The starting design is a 79-residue helical minibinder against an mRNA-decapping enzyme-like protein from flowering plants (Mesangiospermae).

Starting design: SIMTLEELLEKYERLKKNGASLEEFEKLAEALDEFIEEFEKEMDNEDEEERYLENMYYNALFQLIQMDIKEAEEKERRQ

Target: MSQTGKLMPNLDRNSTKVLNLTVLQRMDPFIEEILITAAHVTFYEFNIDLNQWSRKDVEGSLFVVKRNTQPRFQFIVMNRRNTDNLVENILGDFEFELQAPYLLYRNAAQEVNGIWFYNFRECEEVANLFNSQMWVVGVLFGRPIEELFP

Predicted structure:
Amino acid sequence: MSQTGKLMPNLDRNSTKVLNLTVLQRMDPFIEEILITAAHVTFYEFNIDLNQWSRKDVEGSLFVVKRNTQPRFQFIVMNRRNTDNLVENILGDFEFELQAPYLLYRNAAQEVNGIWFYNFRECEEVANLFNSQMWVVGVLFGRPIEELFP
Amino acid sequence: SIMTLEELLEKYERLKKNGASLEEFEKLAEALDEFIEEFEKEMDNEDEEERYLENMYYNALFQLIQMDIKEAEEKERRQ
């Protein structure tokens, strides 16, 4: 079905993907395509000094993207909580662990974050994408996420 | 009192065409945020695909308005 009416978008997967890619490319012109999406995620950070997780001010849609320059792969959260979108590089040594509905990871700054996925299937799909190249790590931080939440 | 999605989109296009001020974009962003909050309260689990598409669309629109706010802020700083 063709799109009609520039003021009233057609809400289908293709037109929604095109809109989101347009937004992403306005943020970063090197973004080439969206590899996978999760409609709604919230973030947590691990505070090493306090030995506990806390809610991060990051909530929104998550996009795994391919760029036409380095870094080739990132994930981006279009943050609804504030004007600071989250951007994380996915490098060859990217550390992550699936503990559905959470995905845990360590970023380039060595910060430890947990991603809560409102949709369990999206959590698995994102983890499968990350794992397609690099599934060699079964345990991140040595402890289940439930033991880390007080 | 909450604007519909159609009203929000028409207002946005008008503001973009006319070179709106920072304040006008900020008010539009507030109106969109109120719409999204009400949408999330009334979401129906029976139509998972429609909820997915609407959520993805509204977040993208919110981001477009935030970018326009940043551009308007830069213009005011240069004046």

The binder's third helix forms most of the interface, running from the target's Arg13, past Ala39 and Ser61, to Val23 and Arg26. Its second helix lies against the target's Arg80, and its first meets the target's N-terminal loop. All structures and effects described here come from computational prediction, not measurement.

## Trial 1: N55T

Is N55T predicted to enhance affinity, reduce it, or be neutral? It is predicted to enhance it greatly.

Asn55, on the binder's third helix, only grazes the target's Ala39, His40 and Ser61, whereas threonine settles against Ala39. The binder's Asn59 and Gln63 also gain hydrogen bonds to the target backbone at Ala39 and Met78, respectively. A short, branched side chain seems to seat the helix better on this loop. This variant becomes the working design.

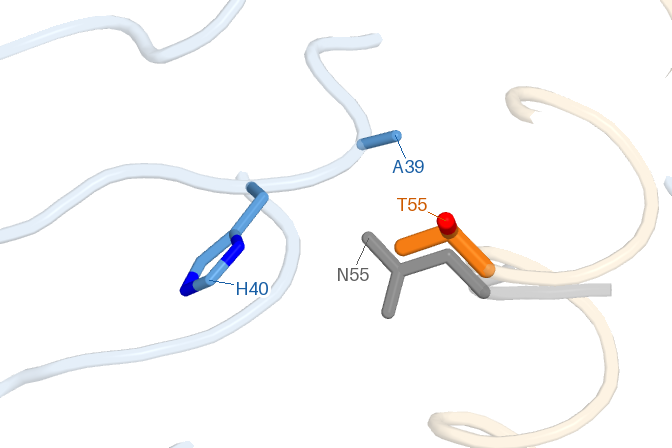
N55T beside the target's Ala39 and His40, with the old side chain gray, the new one orange and target residues blue. Dashes in these pictures mark polar contacts in a single prediction; only those that persist from model to model count as bonds in the text.

## Trial 2: L64S

Does L64S do anything to predicted binding? Not really, it is neutral.

The binder's Leu64 rests on the target's Val23, while Ser64 instead makes a backbone hydrogen bond with the target's Arg26. The exchange may be roughly even. The working design keeps leucine.

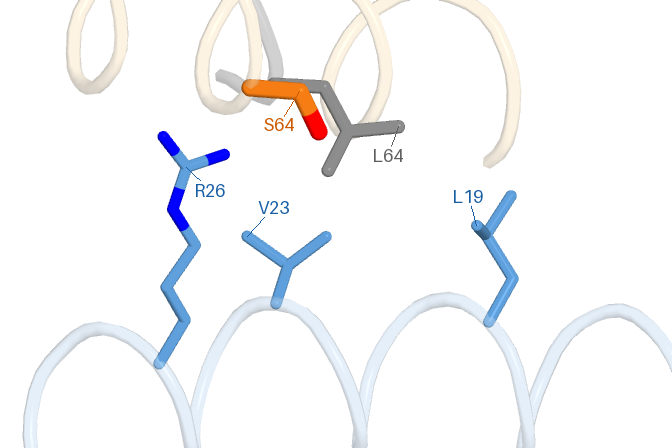
L64S with the target's Leu19, Val23 and Arg26.

## Trial 3: T55M

Is modelled binding tighter, looser or the same with T55M? Looser.

Methionine lies against the target's His40, giving up threonine's contact with Ala39, and the binder's Glu48 loses its hydrogen bond to the target's Asn119. The longer side chain probably fits less well against this loop. Threonine stays.

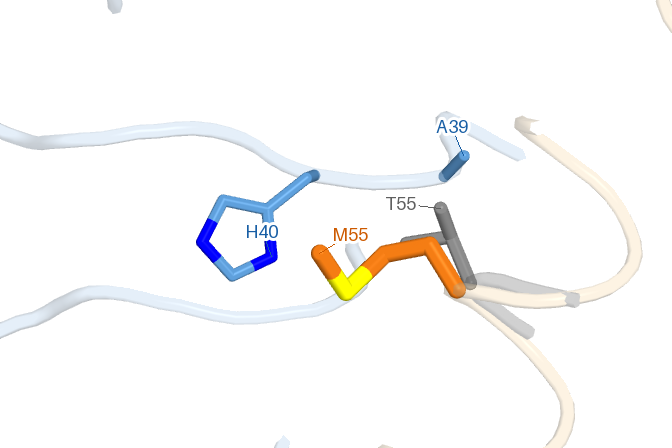
T55M with the target's Ala39 and His40.

## Trial 4: L53S

What happens when the binder carries L53S? Binding is predicted to deteriorate.

The binder's Leu53 nestles among the target's Leu11, Asp12, Arg13 and Thr16. Serine keeps only Leu11, adding a hydrogen bond to its backbone. That bond apparently cannot replace leucine's broad nonpolar surface, and the substitution is dropped.

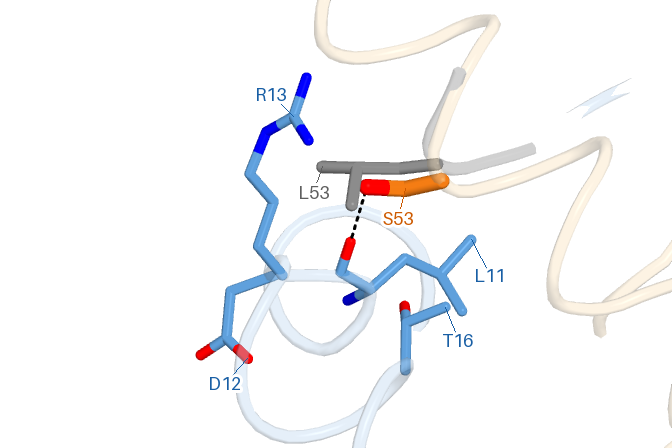
L53S with the target's Leu11, Asp12, Arg13 and Thr16.

## Trial 5: L53S/N59Q

Does the L53S/N59Q variant lose affinity? Yes, a large loss is predicted.

Ser53 again lacks the packing of the binder's leucine. Gln59 loses the hydrogen bonds that the binder's Asn59 makes to the target's Ser61 and Ala39 backbone. The pair fares worse than L53S alone, suggesting that glutamine's extra carbon misplaces the amide. Neither is kept.

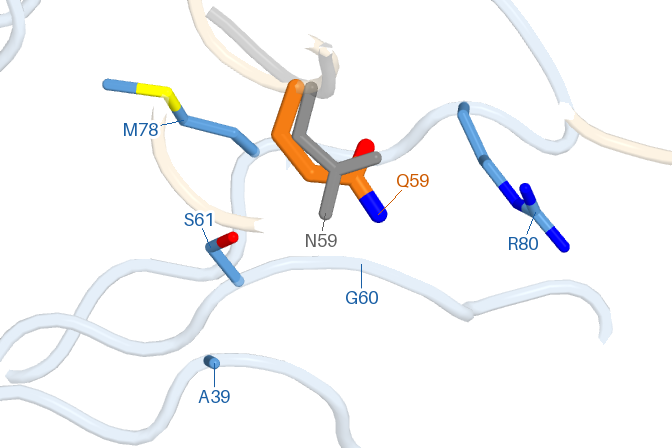
N59Q with the target's Ala39, Gly60, Ser61, Met78 and Arg80.

## Trial 6: F62E

Is F62E affinity-enhancing, affinity-reducing or neutral? Affinity-reducing, by prediction.

The binder's Phe62 lies against the target's Arg80. Glutamate, despite its complementary charge, finds no lasting contact, and the binder's Asp33 and Ile36 also let go of that arginine. A flat ring likely suits this spot better than a charge. Phenylalanine remains.

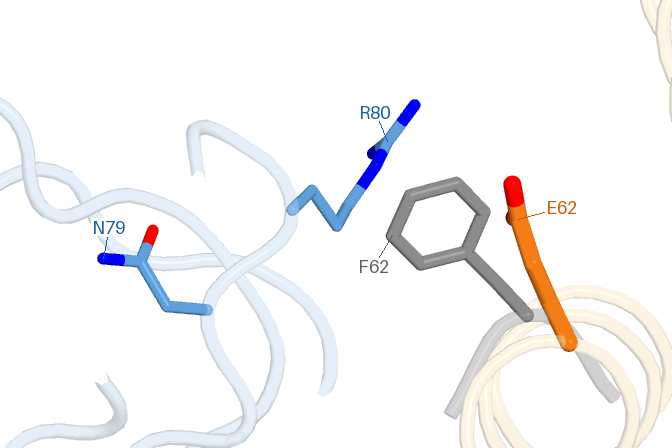
F62E with the target's Asn79 and Arg80.

## Trial 7: N59D

Does N59D affect binding at all? Yes, it is predicted to weaken it sharply.

Aspartate forms a salt bridge with the target's Arg80 but abandons the hydrogen bonds to Ala39 and Ser61, while the binder's Asp33 loses its own bridge to Arg80. Aspartate matches asparagine in size but lacks its hydrogen-bond donor, which may explain the cost. Asparagine is retained.

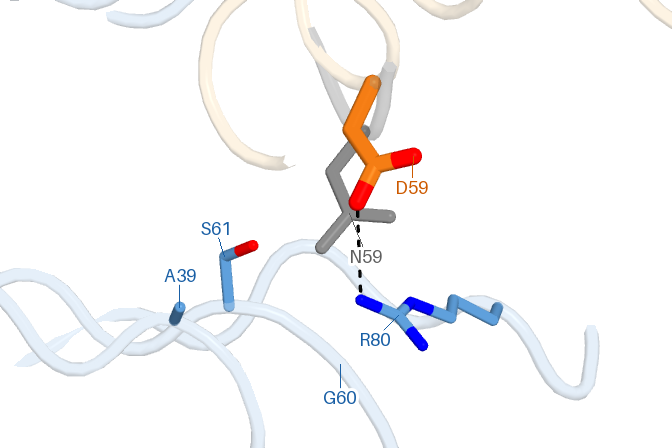
N59D with the target's Ala39, Gly60, Ser61 and Arg80.

## Trial 8: E49K/D68N

What is the verdict on E49K/D68N: tighter, looser or the same? Much looser, as modelled.

Toward opposite ends of the third helix, the binder's Glu49 and Asp68 form salt bridges with the target's Arg13 and Arg26, respectively. Neither replacement holds a contact, and lysine may be repelled by Arg13. This trial cannot divide the blame, and both are discarded.

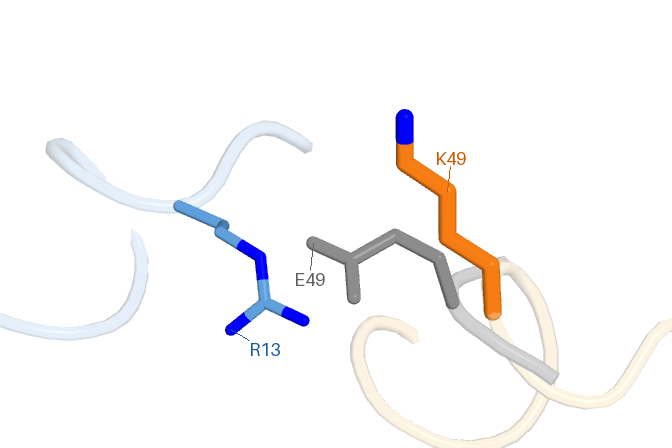
E49K with the target's Arg13.

## Trial 9: D68E

What happens to binding with D68E? It is expected to stay level.

Glutamate preserves the charge but loses the salt bridge to the target's Arg26. That bridge appears dispensable, perhaps because the binder's Glu71 can pair with the same arginine. The working design is unchanged.

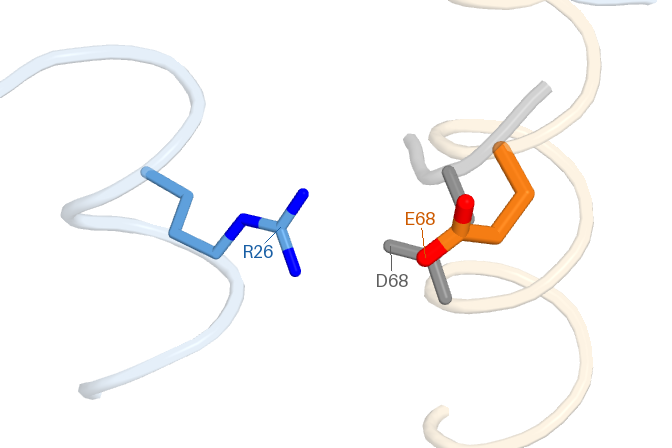
D68E with the target's Arg26.

## Trial 10: E46M/Y57N

Does the E46M/Y57N variant lose affinity? No, it is predicted to gain affinity.

The binder's Tyr57 leans on the target's Pro9, Leu11 and Leu19, whereas the smaller asparagine touches Thr16 and hydrogen-bonds to it. Position 46, in a binder loop, has no stable target contact before or after, although the nearby Met43 and Asp44 now engage the target's Tyr118. Either substitution could be responsible, and both enter the working design.

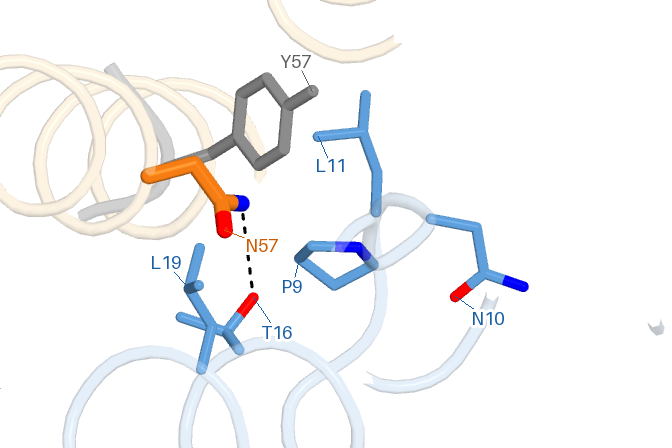
Y57N with the target's Pro9, Asn10, Leu11, Thr16 and Leu19.

## Trial 11: L53S/N59Y

Does L53S/N59Y enhance affinity, reduce it or leave it alone? It reduces predicted affinity.

Serine again shrinks leucine's footprint to the target's Leu11. Tyrosine trades the hydrogen bond with the target's Ser61 for one with His40 and lies across Gly60, Ser61 and Arg80. Since L53S alone is unfavorable in trial 4, tyrosine's own effect is unclear. Neither carries forward.

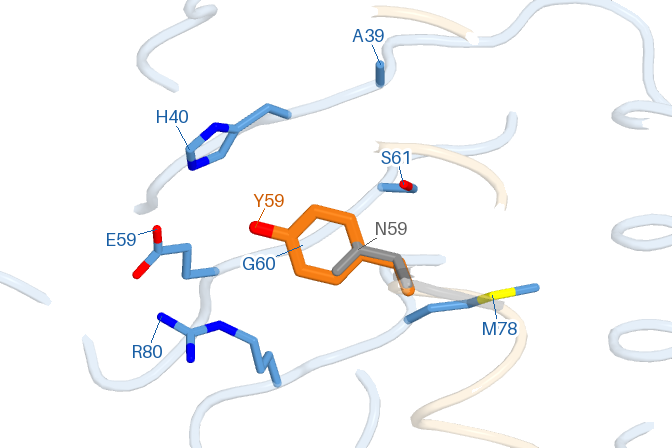
N59Y with target residues including His40, Gly60, Ser61 and Arg80.

## Trial 12: F62H

Does F62H make any difference to binding? Not really, it is computed to be neutral.

Histidine rests on the target's Arg80 as phenylalanine does, suggesting that a smaller, more polar ring can do the same job. The working design keeps Phe62.

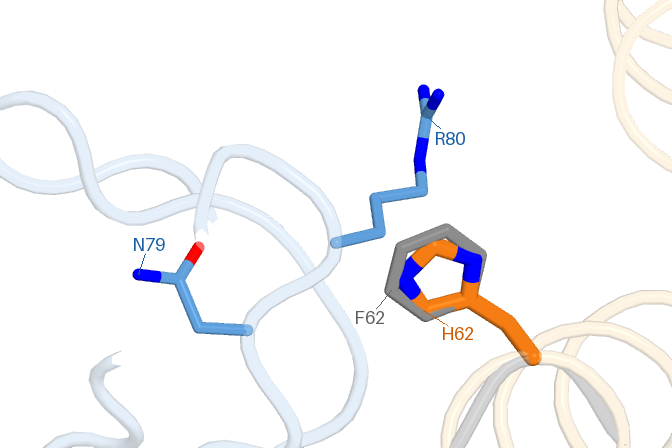
F62H with the target's Asn79 and Arg80.

## Trial 13: I36V/A60G

Is binding tighter, looser or the same with I36V/A60G? About the same, by prediction.

Both substitutions trim the binder, weakening the contact of position 36, on the second helix, with the target's Arg80 and that of position 60 with its Leu19. These contacts may matter little, or new packing by the binder's Asn59 and Gln63 may compensate. Neither is adopted.

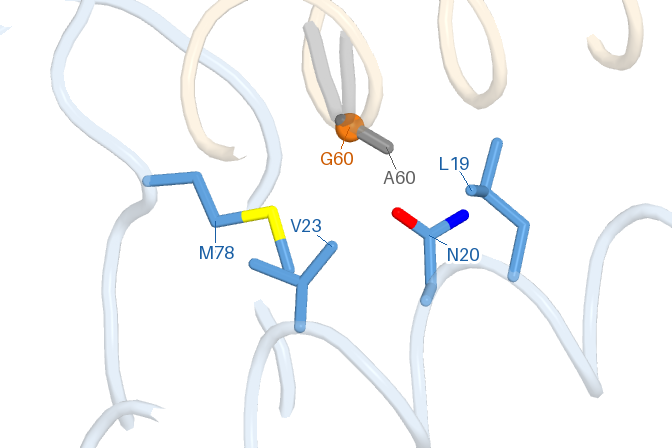
A60G with the target's Leu19, Asn20, Val23 and Met78.

## Trial 14: E49M

What becomes of binding when the binder carries E49M? It is predicted to hold level.

Methionine still lies along the target's Arg13 but cannot form glutamate's salt bridge. Packing without a negative charge thus seems sufficient here. Glutamate stays.

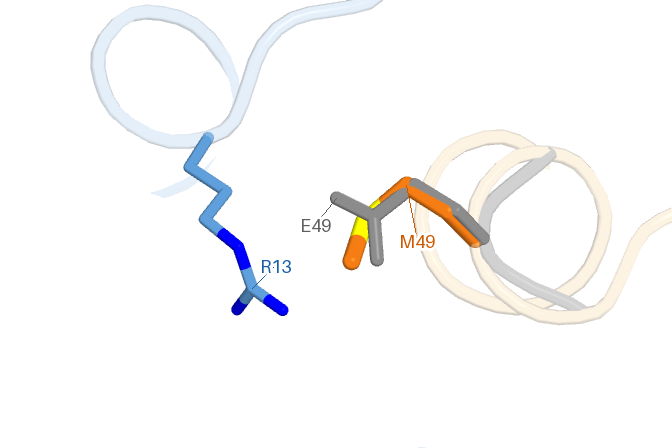
E49M with the target's Arg13.

## Trial 15: E13H/M56Y

Does E13H/M56Y cost affinity? Yes, a loss is predicted.

On the binder's first helix, His13 loses glutamate's contact with the target's Met8. The binder's Met56 sits among the target's Thr16, Thr37, Ala39 and Phe63. Tyrosine keeps these neighbors and hydrogen-bonds to Thr37 and the Ala39 backbone, but the backbone hydrogen bond with the target's Asn20 disappears, as does the bond from the binder's Tyr52 to Thr37. The ring may crowd the site, though neither substitution is tested alone. Both are dropped.

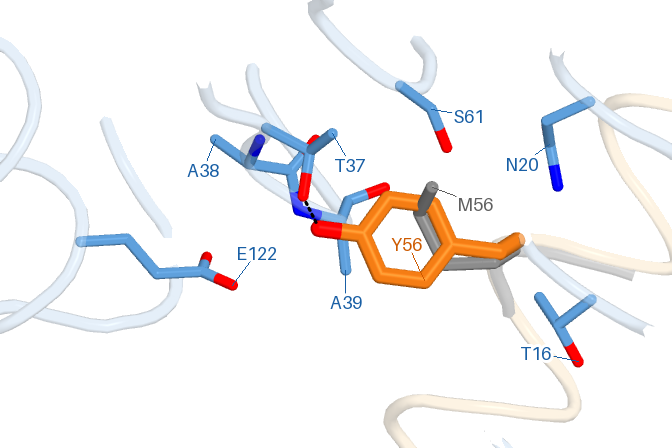
M56Y with target residues including Thr16, Asn20, Thr37 and Ala39.

## Trial 16: F62W

Is F62W best classed as affinity-enhancing, affinity-reducing or neutral? Neutral, according to the prediction.

Tryptophan preserves the ring contact with the target's Arg80, and the binder's Asn59 gains a hydrogen bond to that arginine without evident benefit. Ring size seems to matter little, and phenylalanine stays.

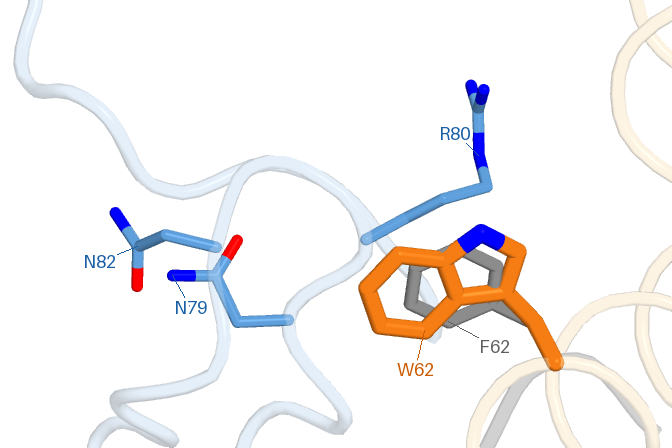
F62W with the target's Asn79, Arg80 and Asn82.

## The resulting design

The best design overall carries N55T/E46M/Y57N and is predicted to bind far better than the start.

Final design: SIMTLEELLEKYERLKKNGASLEEFEKLAEALDEFIEEFEKEMDNMDEEERYLETMNYNALFQLIQMDIKEAEEKERRQ

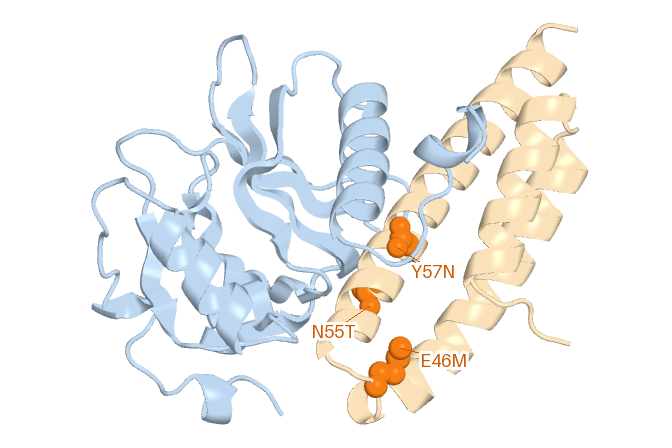
The final complex, with the target pale blue, the binder pale orange and the N55T/E46M/Y57N side chains as orange spheres.

## What this target wants

The predictions favor an interface carried by the binder's third helix: a compact threonine at 55 against the target's Ala39, a nonpolar leucine at 53, asparagine at 59 to hydrogen-bond with the target's Ser61, and an aromatic ring at 62 against its Arg80. They also favor the binder's Met46 with Asn57, and keeping its Glu13 with Met56, though each is supported only as a pair. Binder positions 36, 60 and 64 tolerate the smaller residues tried, and the salt bridge at either 49 or 68 can be lost singly.

In the binder, the predictions argue against a long side chain at 55, serine at 53, an acid at 59 or 62, probably glutamine at 59, and the E49K/D68N combination facing the target's arginines. A new hydrogen bond or salt bridge is no guarantee of better predicted binding when it costs existing contacts.